The target is a bacterial protein containing the 30 kDa subunit domain of NADH:ubiquinone oxidoreductase. Its binding site spans a sheet of strands, a neighbouring helix and loops toward the C-terminus, and the binder is a helical miniprotein of 68 residues. Every structure and binding outcome here comes from computation; nothing has been measured.

Target sequence: MKEDLIIKQLTEKFGSGISETSNPSPRRMFATVNKEILNEVIKYLRDTFNFYHLSTITGVDKGDFELNYHFANELTCVTLRVTVPRAEPNINSICEVIPGAVLYEREIQDMYGIKVANIPDGRPLVTSDDWPEDNYPLRKDWTFERPKEVIPGEQNGD

Starting binder: GEEARREFEEAVERVVASSLSPRRRLREFLIARGEYLEKVDDLDELHEAAEAIAEARRRVLESIRRDQ

Each variant mutates the incumbent, the best binder so far, and is compared with it.

## L20G

Binder Leu20 sits in a loop, against target Glu149 and Val150. Is the L20G variant predicted to bind more strongly or more weakly? Much more weakly. No reliable binding pose emerges, perhaps because glycine both removes the packing and loosens the loop.

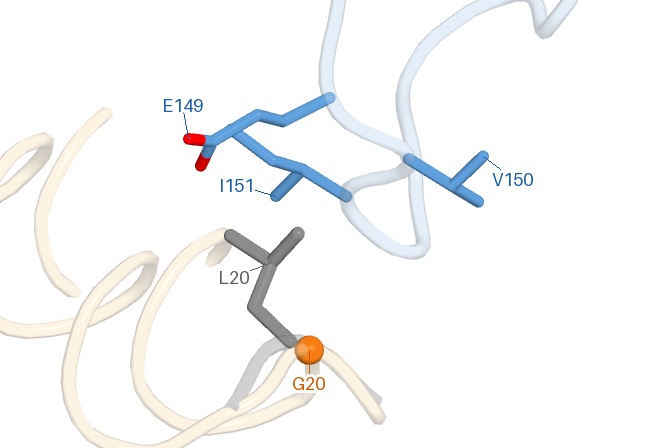
L20G overlaid on the incumbent's pose near Glu149, Val150 and Ile151, with the old side chain gray, the new one orange and target residues blue. In every panel, a dashed line is a polar contact in that particular model; the text goes by what most predictions agree on, which may be fewer bonds.

## L30G

Leu30, in the binder's second helix, nestles against target Glu107, Met111 and Val126. Is predicted binding impaired by L30G? Yes, severely. The binder sits differently, with Gly30 only grazing target Leu138. Glycine probably leaves a hydrophobic patch uncovered and weakens the helix.

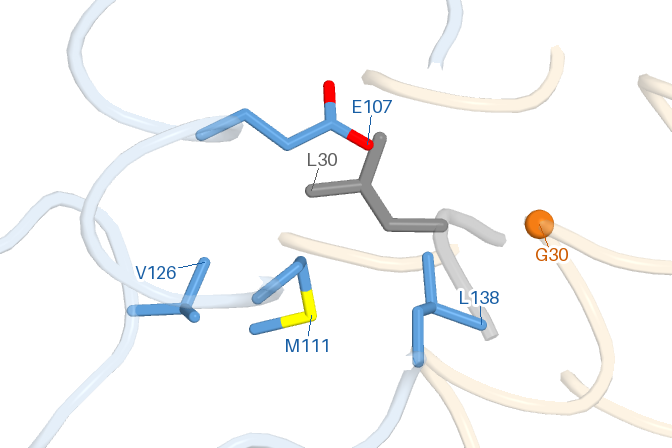
L30G with target Glu107, Met111, Val126 and Leu138.

## L30M+L46Q

Here Leu30 changes together with Leu46, which lies in the binder's third helix against target His70. Does L30M+L46Q disrupt the modelled association? Yes, badly, leaving no dependable pose. Flexible methionine or polar glutamine could each spoil the packing, and their effects cannot be separated.

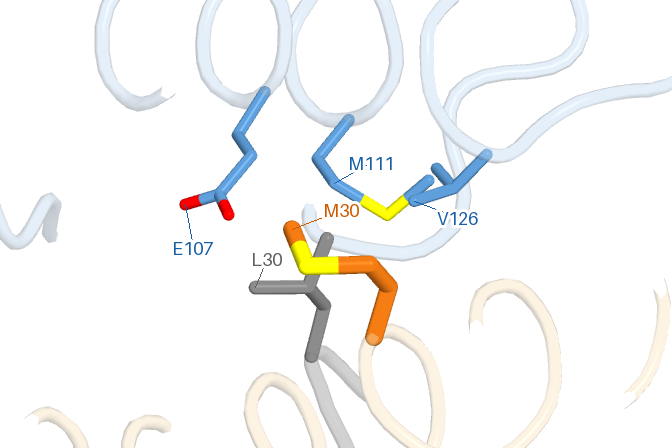
L30M with target Glu107, Met111 and Val126.

## R23Q

Arg23, in the binder's second helix, touches target Val126, hydrogen-bonds to Ser128 and forms a salt bridge with Asp129. If we make R23Q, do we lose predicted affinity? Yes, it falls sharply, and the binder's placement becomes uncertain. Glutamine can hydrogen-bond, but presumably lacks the necessary reach or charge.

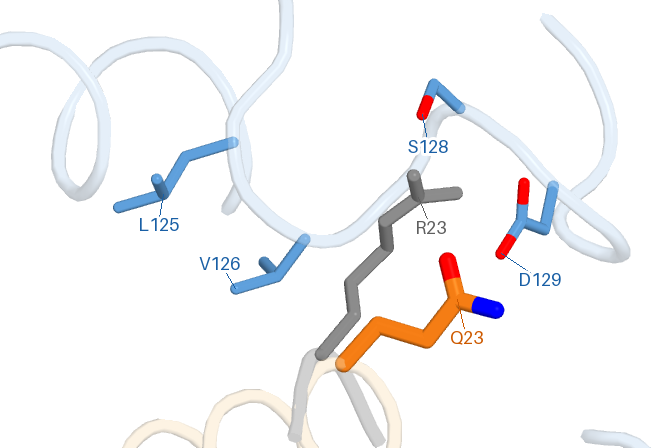
R23Q overlaid on the incumbent's pose near target Leu125, Val126, Ser128 and Asp129.

## I31M+D44E

Binder Ile31 meets target Pro137 and Arg146, while binder Asp44 touches Pro24, hydrogen-bonds to Ser25 and pairs with Arg28. Should I31M+D44E be considered a predicted downgrade? No, essentially a lateral move, so the incumbent stays. Met31 contacts target Met111 and Pro137, and Glu44 keeps only Pro24. Binder Glu51 picks up a salt bridge to Arg28, which may compensate.

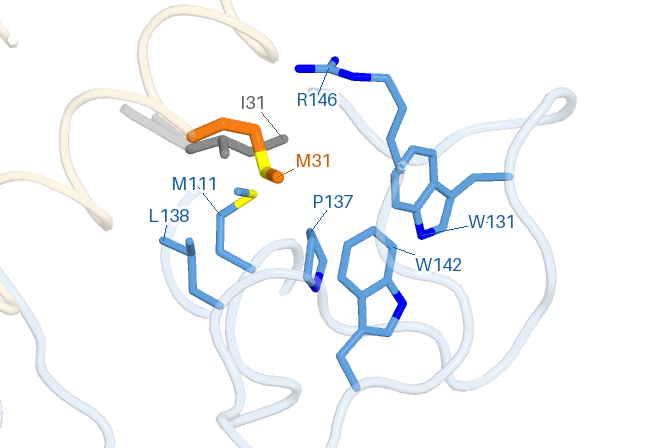
I31M with target Met111, Trp131, Pro137, Leu138, Trp142 and Arg146.

## D44H

Binder Asp44, with its polar bonds to target Ser25 and Arg28, now changes alone. Is D44H expected to be a stronger or weaker binder? Far weaker. His44 only brushes Ser25, and binder Leu26 loses target Leu125 and Val126. Since the glutamate variant holds up, negative charge here may matter more than any particular bond.

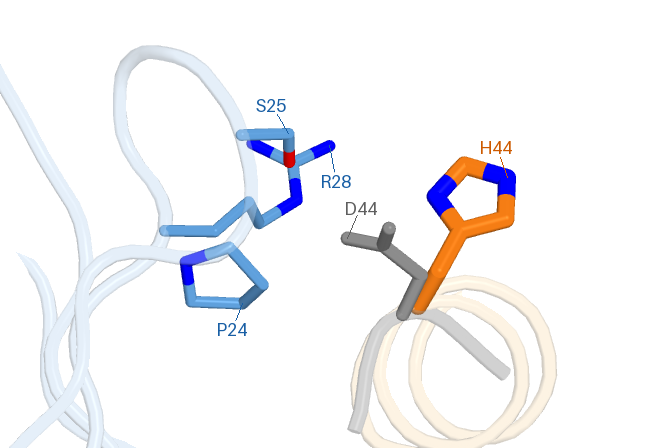
D44H with target Pro24, Ser25 and Arg28.

## R23L

This variant revisits binder Arg23, the partner of target Ser128 and Asp129. Is modelled binding impaired by R23L? Yes, heavily, and no convincing pose is found. With leucine faring like glutamine, this acidic stretch of the target appears to want a long, positive side chain.

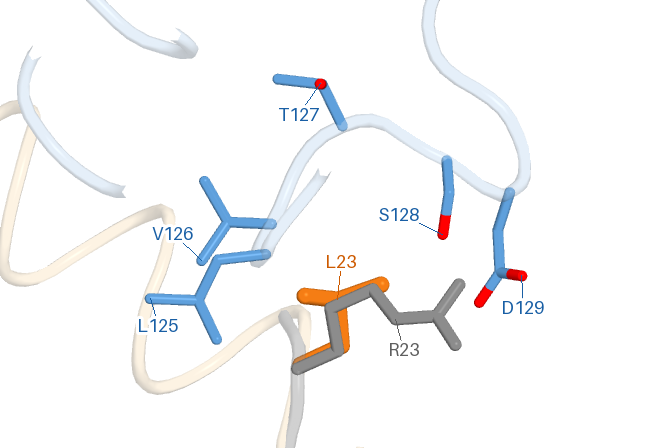
R23L overlaid on the incumbent's pose near the target loop from Leu125 to Asp129.

## H47N+E48S

In the binder's third helix, His47 touches target Arg28 and Cys77 and hydrogen-bonds to the Met29 backbone, while Glu48 pairs with Arg28. Does H47N+E48S disrupt the predicted association? Yes, profoundly: the binder has no trustworthy position. Losing the ring, the charge or both could be responsible.

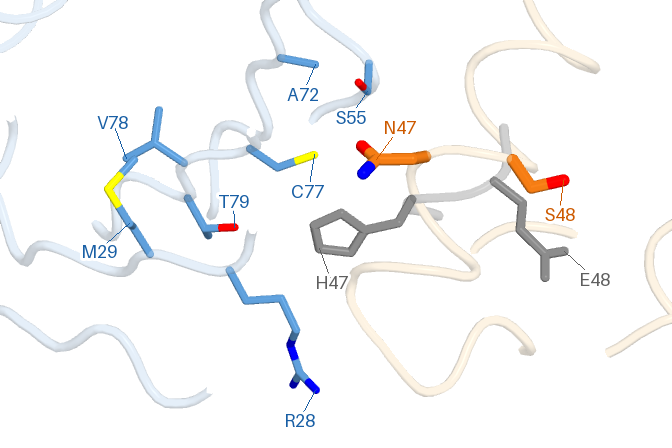
H47N+E48S with nearby target residues including Arg28, Met29, Cys77 and Thr79.

## R27W

Arg27, in the binder's second helix, lies against target Val126 and Trp131, hydrogen-bonds to the Val126 backbone and forms salt bridges with Asp130 and Glu149. If we make R27W, do we lose computed affinity? No, we gain it, and this variant becomes the incumbent. Trp27 settles among target Met111, Val126, Trp131 and Pro137. Filling that hydrophobic pocket apparently outweighs the lost salt bridges, which include those of binder Arg23 and Arg24 to Asp129 and Asp130.

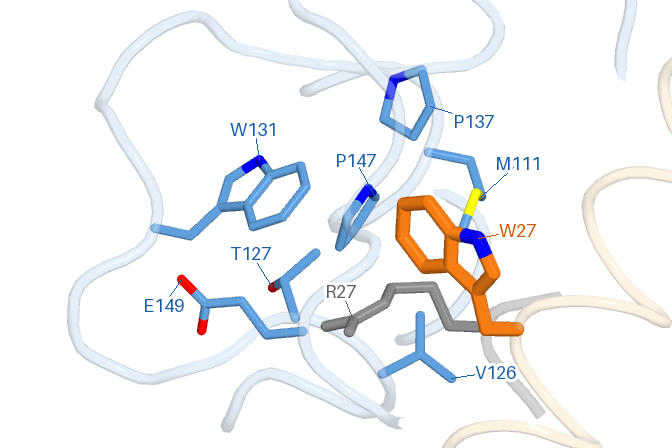
R27W with target residues including Met111, Val126, Trp131 and Pro137.

## L30I

Binder Leu30, resting on target Glu107, Met111 and Val126, is exchanged for its isomer. Is L30I a predicted downgrade? Yes, a clear one. Ile30 keeps those neighbours and adds Leu138, so the contacts do not explain the decline. Isoleucine's branch near the backbone may suit the helix or the patch less well.

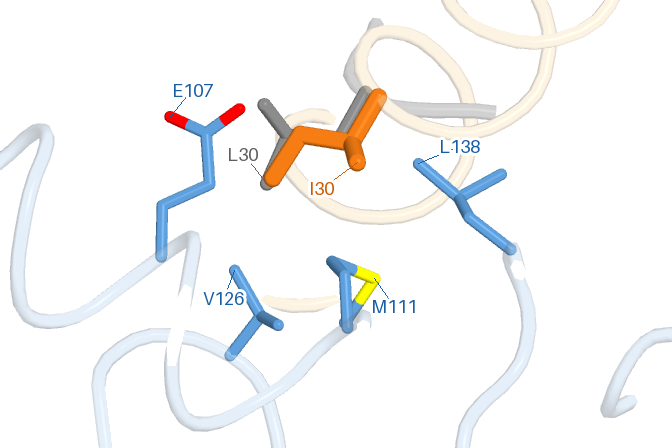
L30I with target Glu107, Met111, Val126 and Leu138.

## H47F

Binder His47 touches target Arg28 and Cys77, and in the incumbent hydrogen-bonds to both Thr79 and the Met29 backbone. Is H47F predicted to be stronger or weaker? Stronger, and it takes over as incumbent. Phe47 lies against target Arg28, Met29, Cys77 and Thr79, while binder Glu48 gives up its salt bridge to Arg28. Broad aromatic packing on these strands seems worth more than histidine's hydrogen bonds.

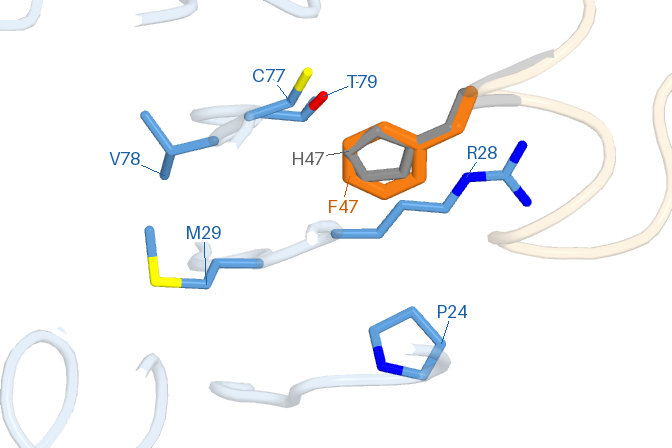
H47F with target residues including Arg28, Met29, Cys77 and Thr79.

## E28Y

Glu28, in the binder's second helix, forms a salt bridge with target Arg146. Is predicted binding impaired by E28Y? No, it is preserved, though the mutation is not kept. Tyr28 leans on target Ile151 instead, plausibly an even trade of charge pairing for packing.

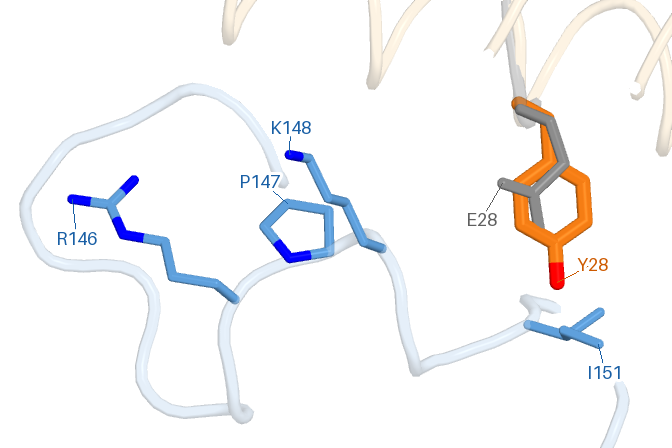
E28Y with target Arg146, Pro147, Lys148 and Ile151.

## R24Q

Binder Arg24 hydrogen-bonds to the backbone of target Pro147 and touches Glu149 and Ile151. Does R24Q disrupt the computed association? No, it is about the same, and the incumbent stands. Gln24 merely skims Ile151, which suggests that arginine's contacts with this loop are dispensable.

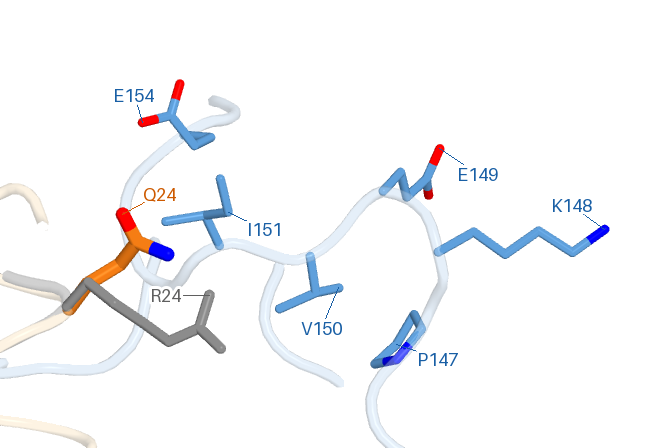
R24Q with target residues including Pro147, Glu149 and Ile151.

## L37I

Leu37, late in the binder's second helix, rests on target Thr58. If we make L37I, do we lose predicted affinity? No, it holds level, and leucine stays. Ile37 touches Thr58 and also Val60, so this surface seems to accept either shape.

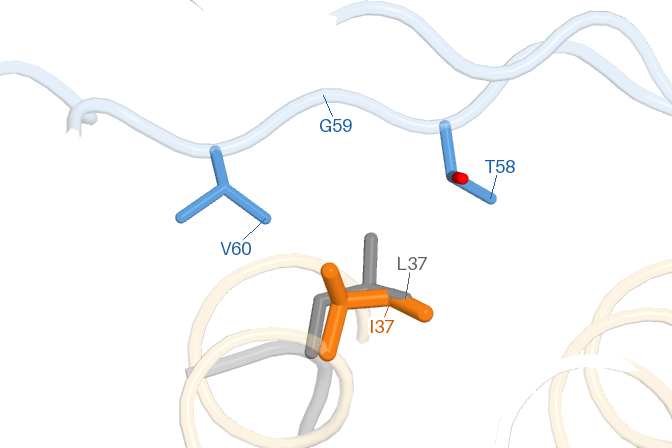
L37I with target Thr58, Gly59 and Val60.

## R57F

Arg57, in the binder's third helix, lies on target Tyr104 and pairs with Glu107. Should R57F count as a predicted downgrade? No, it is a sideways step and is not adopted. Phe57 retains the Tyr104 contact, whose packing may make up for the missing salt bridge.

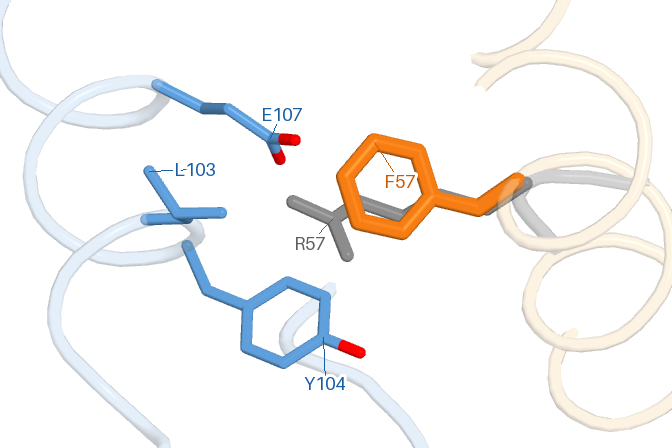
R57F with target Leu103, Tyr104 and Glu107.

## E48Y

Binder Glu48 now makes only a glancing contact with target Arg28. Is E48Y expected to bind more strongly or more weakly? Much more weakly. Tyr48 finds no consistent partner, and binder Asp44 loses its bonds to target Ser25 and Arg28. The harm may be indirect, with added bulk or lost charge unsettling that neighbour.

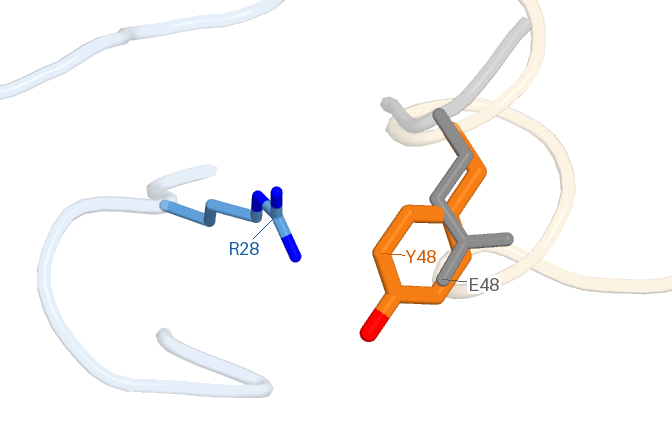
E48Y with target Arg28.

## L37V+F47L

Binder Leu37 touches target Thr58, and binder Phe47 covers Arg28, Met29, Cys77 and Thr79. Is modelled binding impaired by L37V+F47L? Yes, greatly. Val37 still reaches Thr58, but Leu47 keeps only Arg28. The lost ring is the likelier cause, although neither mutation is tested alone.

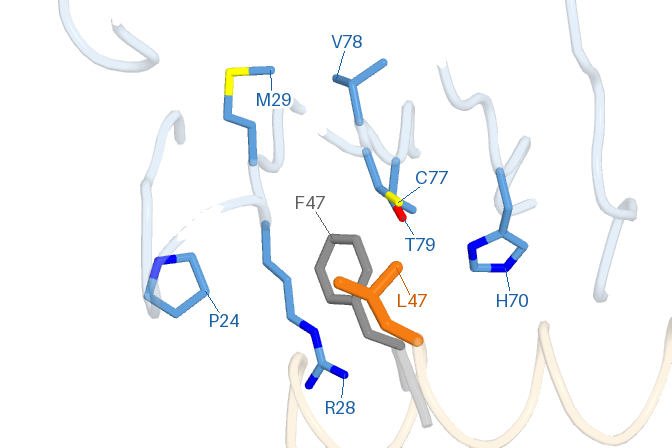
F47L with target residues including Arg28, Met29, Cys77 and Thr79.

## A50K

Ala50, in the binder's third helix, sits against target His70. Does A50K disrupt the predicted association? Yes, drastically, and no credible pose remains. There is probably no room for a long, charged side chain where the helix meets the sheet.

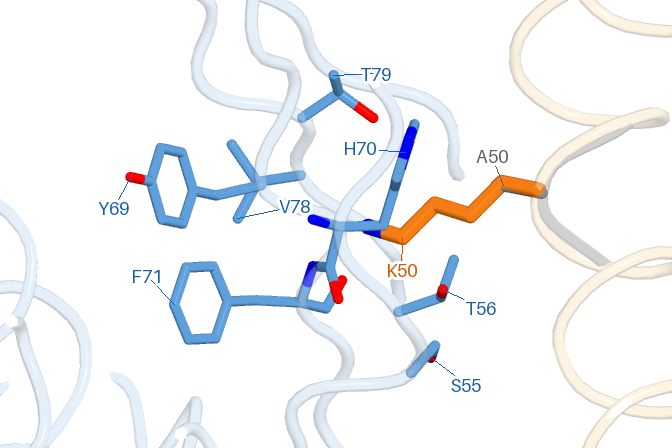
A50K overlaid on the incumbent's pose near target residues including Thr56, His70 and Thr79.

## I31F+R33K

In the binder's second helix, Ile31 lightly touches target Pro137 and Leu138, and Arg33 pairs with Glu107. If we make I31F+R33K, do we lose predicted affinity? No, we gain it, and the variant becomes the incumbent. Phe31 fits against target Pro137, Leu138, Trp142 and Arg146. Lys33 keeps the salt bridge, touches Thr58 and hydrogen-bonds to the Ile57 backbone. Either mutation, or both, could supply the gain.

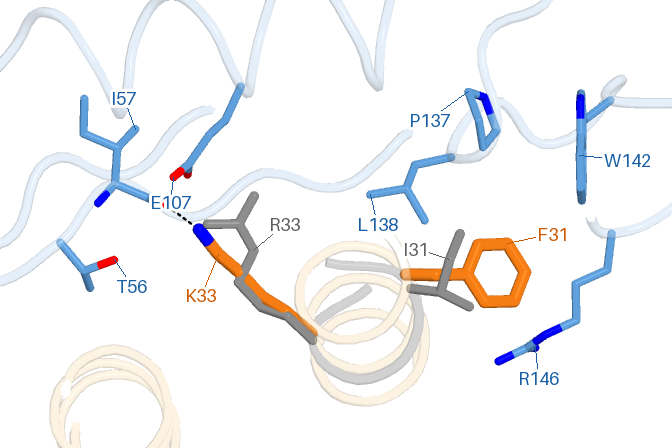
I31F+R33K with target residues including Ile57, Glu107, Pro137, Leu138, Trp142 and Arg146.

## The resulting binder

The best design carries R27W+I31F+R33K+H47F. It is predicted to bind far better than the starting binder, with a confidently modelled interface.

Final binder: GEEARREFEEAVERVVASSLSPRRRLWEFLFAKGEYLEKVDDLDELFEAAEAIAEARRRVLESIRRDQ

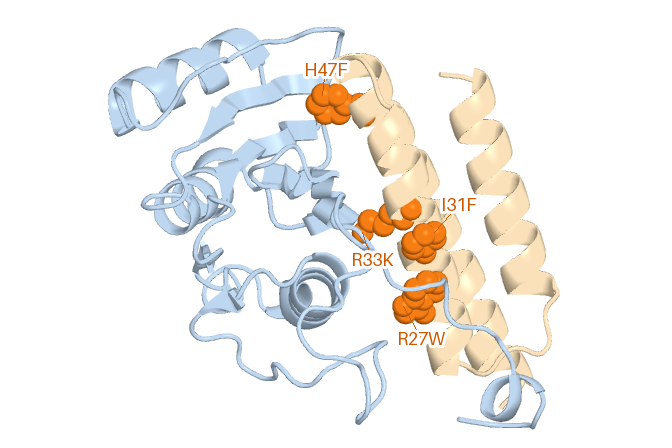
The final complex, with the target pale blue, the binder pale orange and the mutated side chains as orange spheres.

## What does this target want from a binder?

The predictions favor aromatic packing in two places. On the binder's second helix, Trp27 and Phe31 cover the target surface formed by Val126, Trp131, Pro137 and Trp142, beside Leu30 on Met111. Phe31 is supported only in combination with Lys33, which pairs with target Glu107. On the third helix, Phe47 lies across target Arg28, Met29 and Thr79, with the small Ala50 against His70.

Around these, the predictions favor leucine at binder position 20, arginine at 23 (which finally pairs with target Asp158), and acidic side chains at 44 and 48, near target Arg28. Binder positions 24, 28, 37 and 57 each tolerate the single substitution tried, even where a salt bridge is lost.

They disfavor glycine at binder position 20 or 30, isoleucine at 30, uncharged residues at 23, histidine at 44, tyrosine at 48 and lysine at 50. Giving up the ring at 47 also looks costly, though that is seen only in double mutants.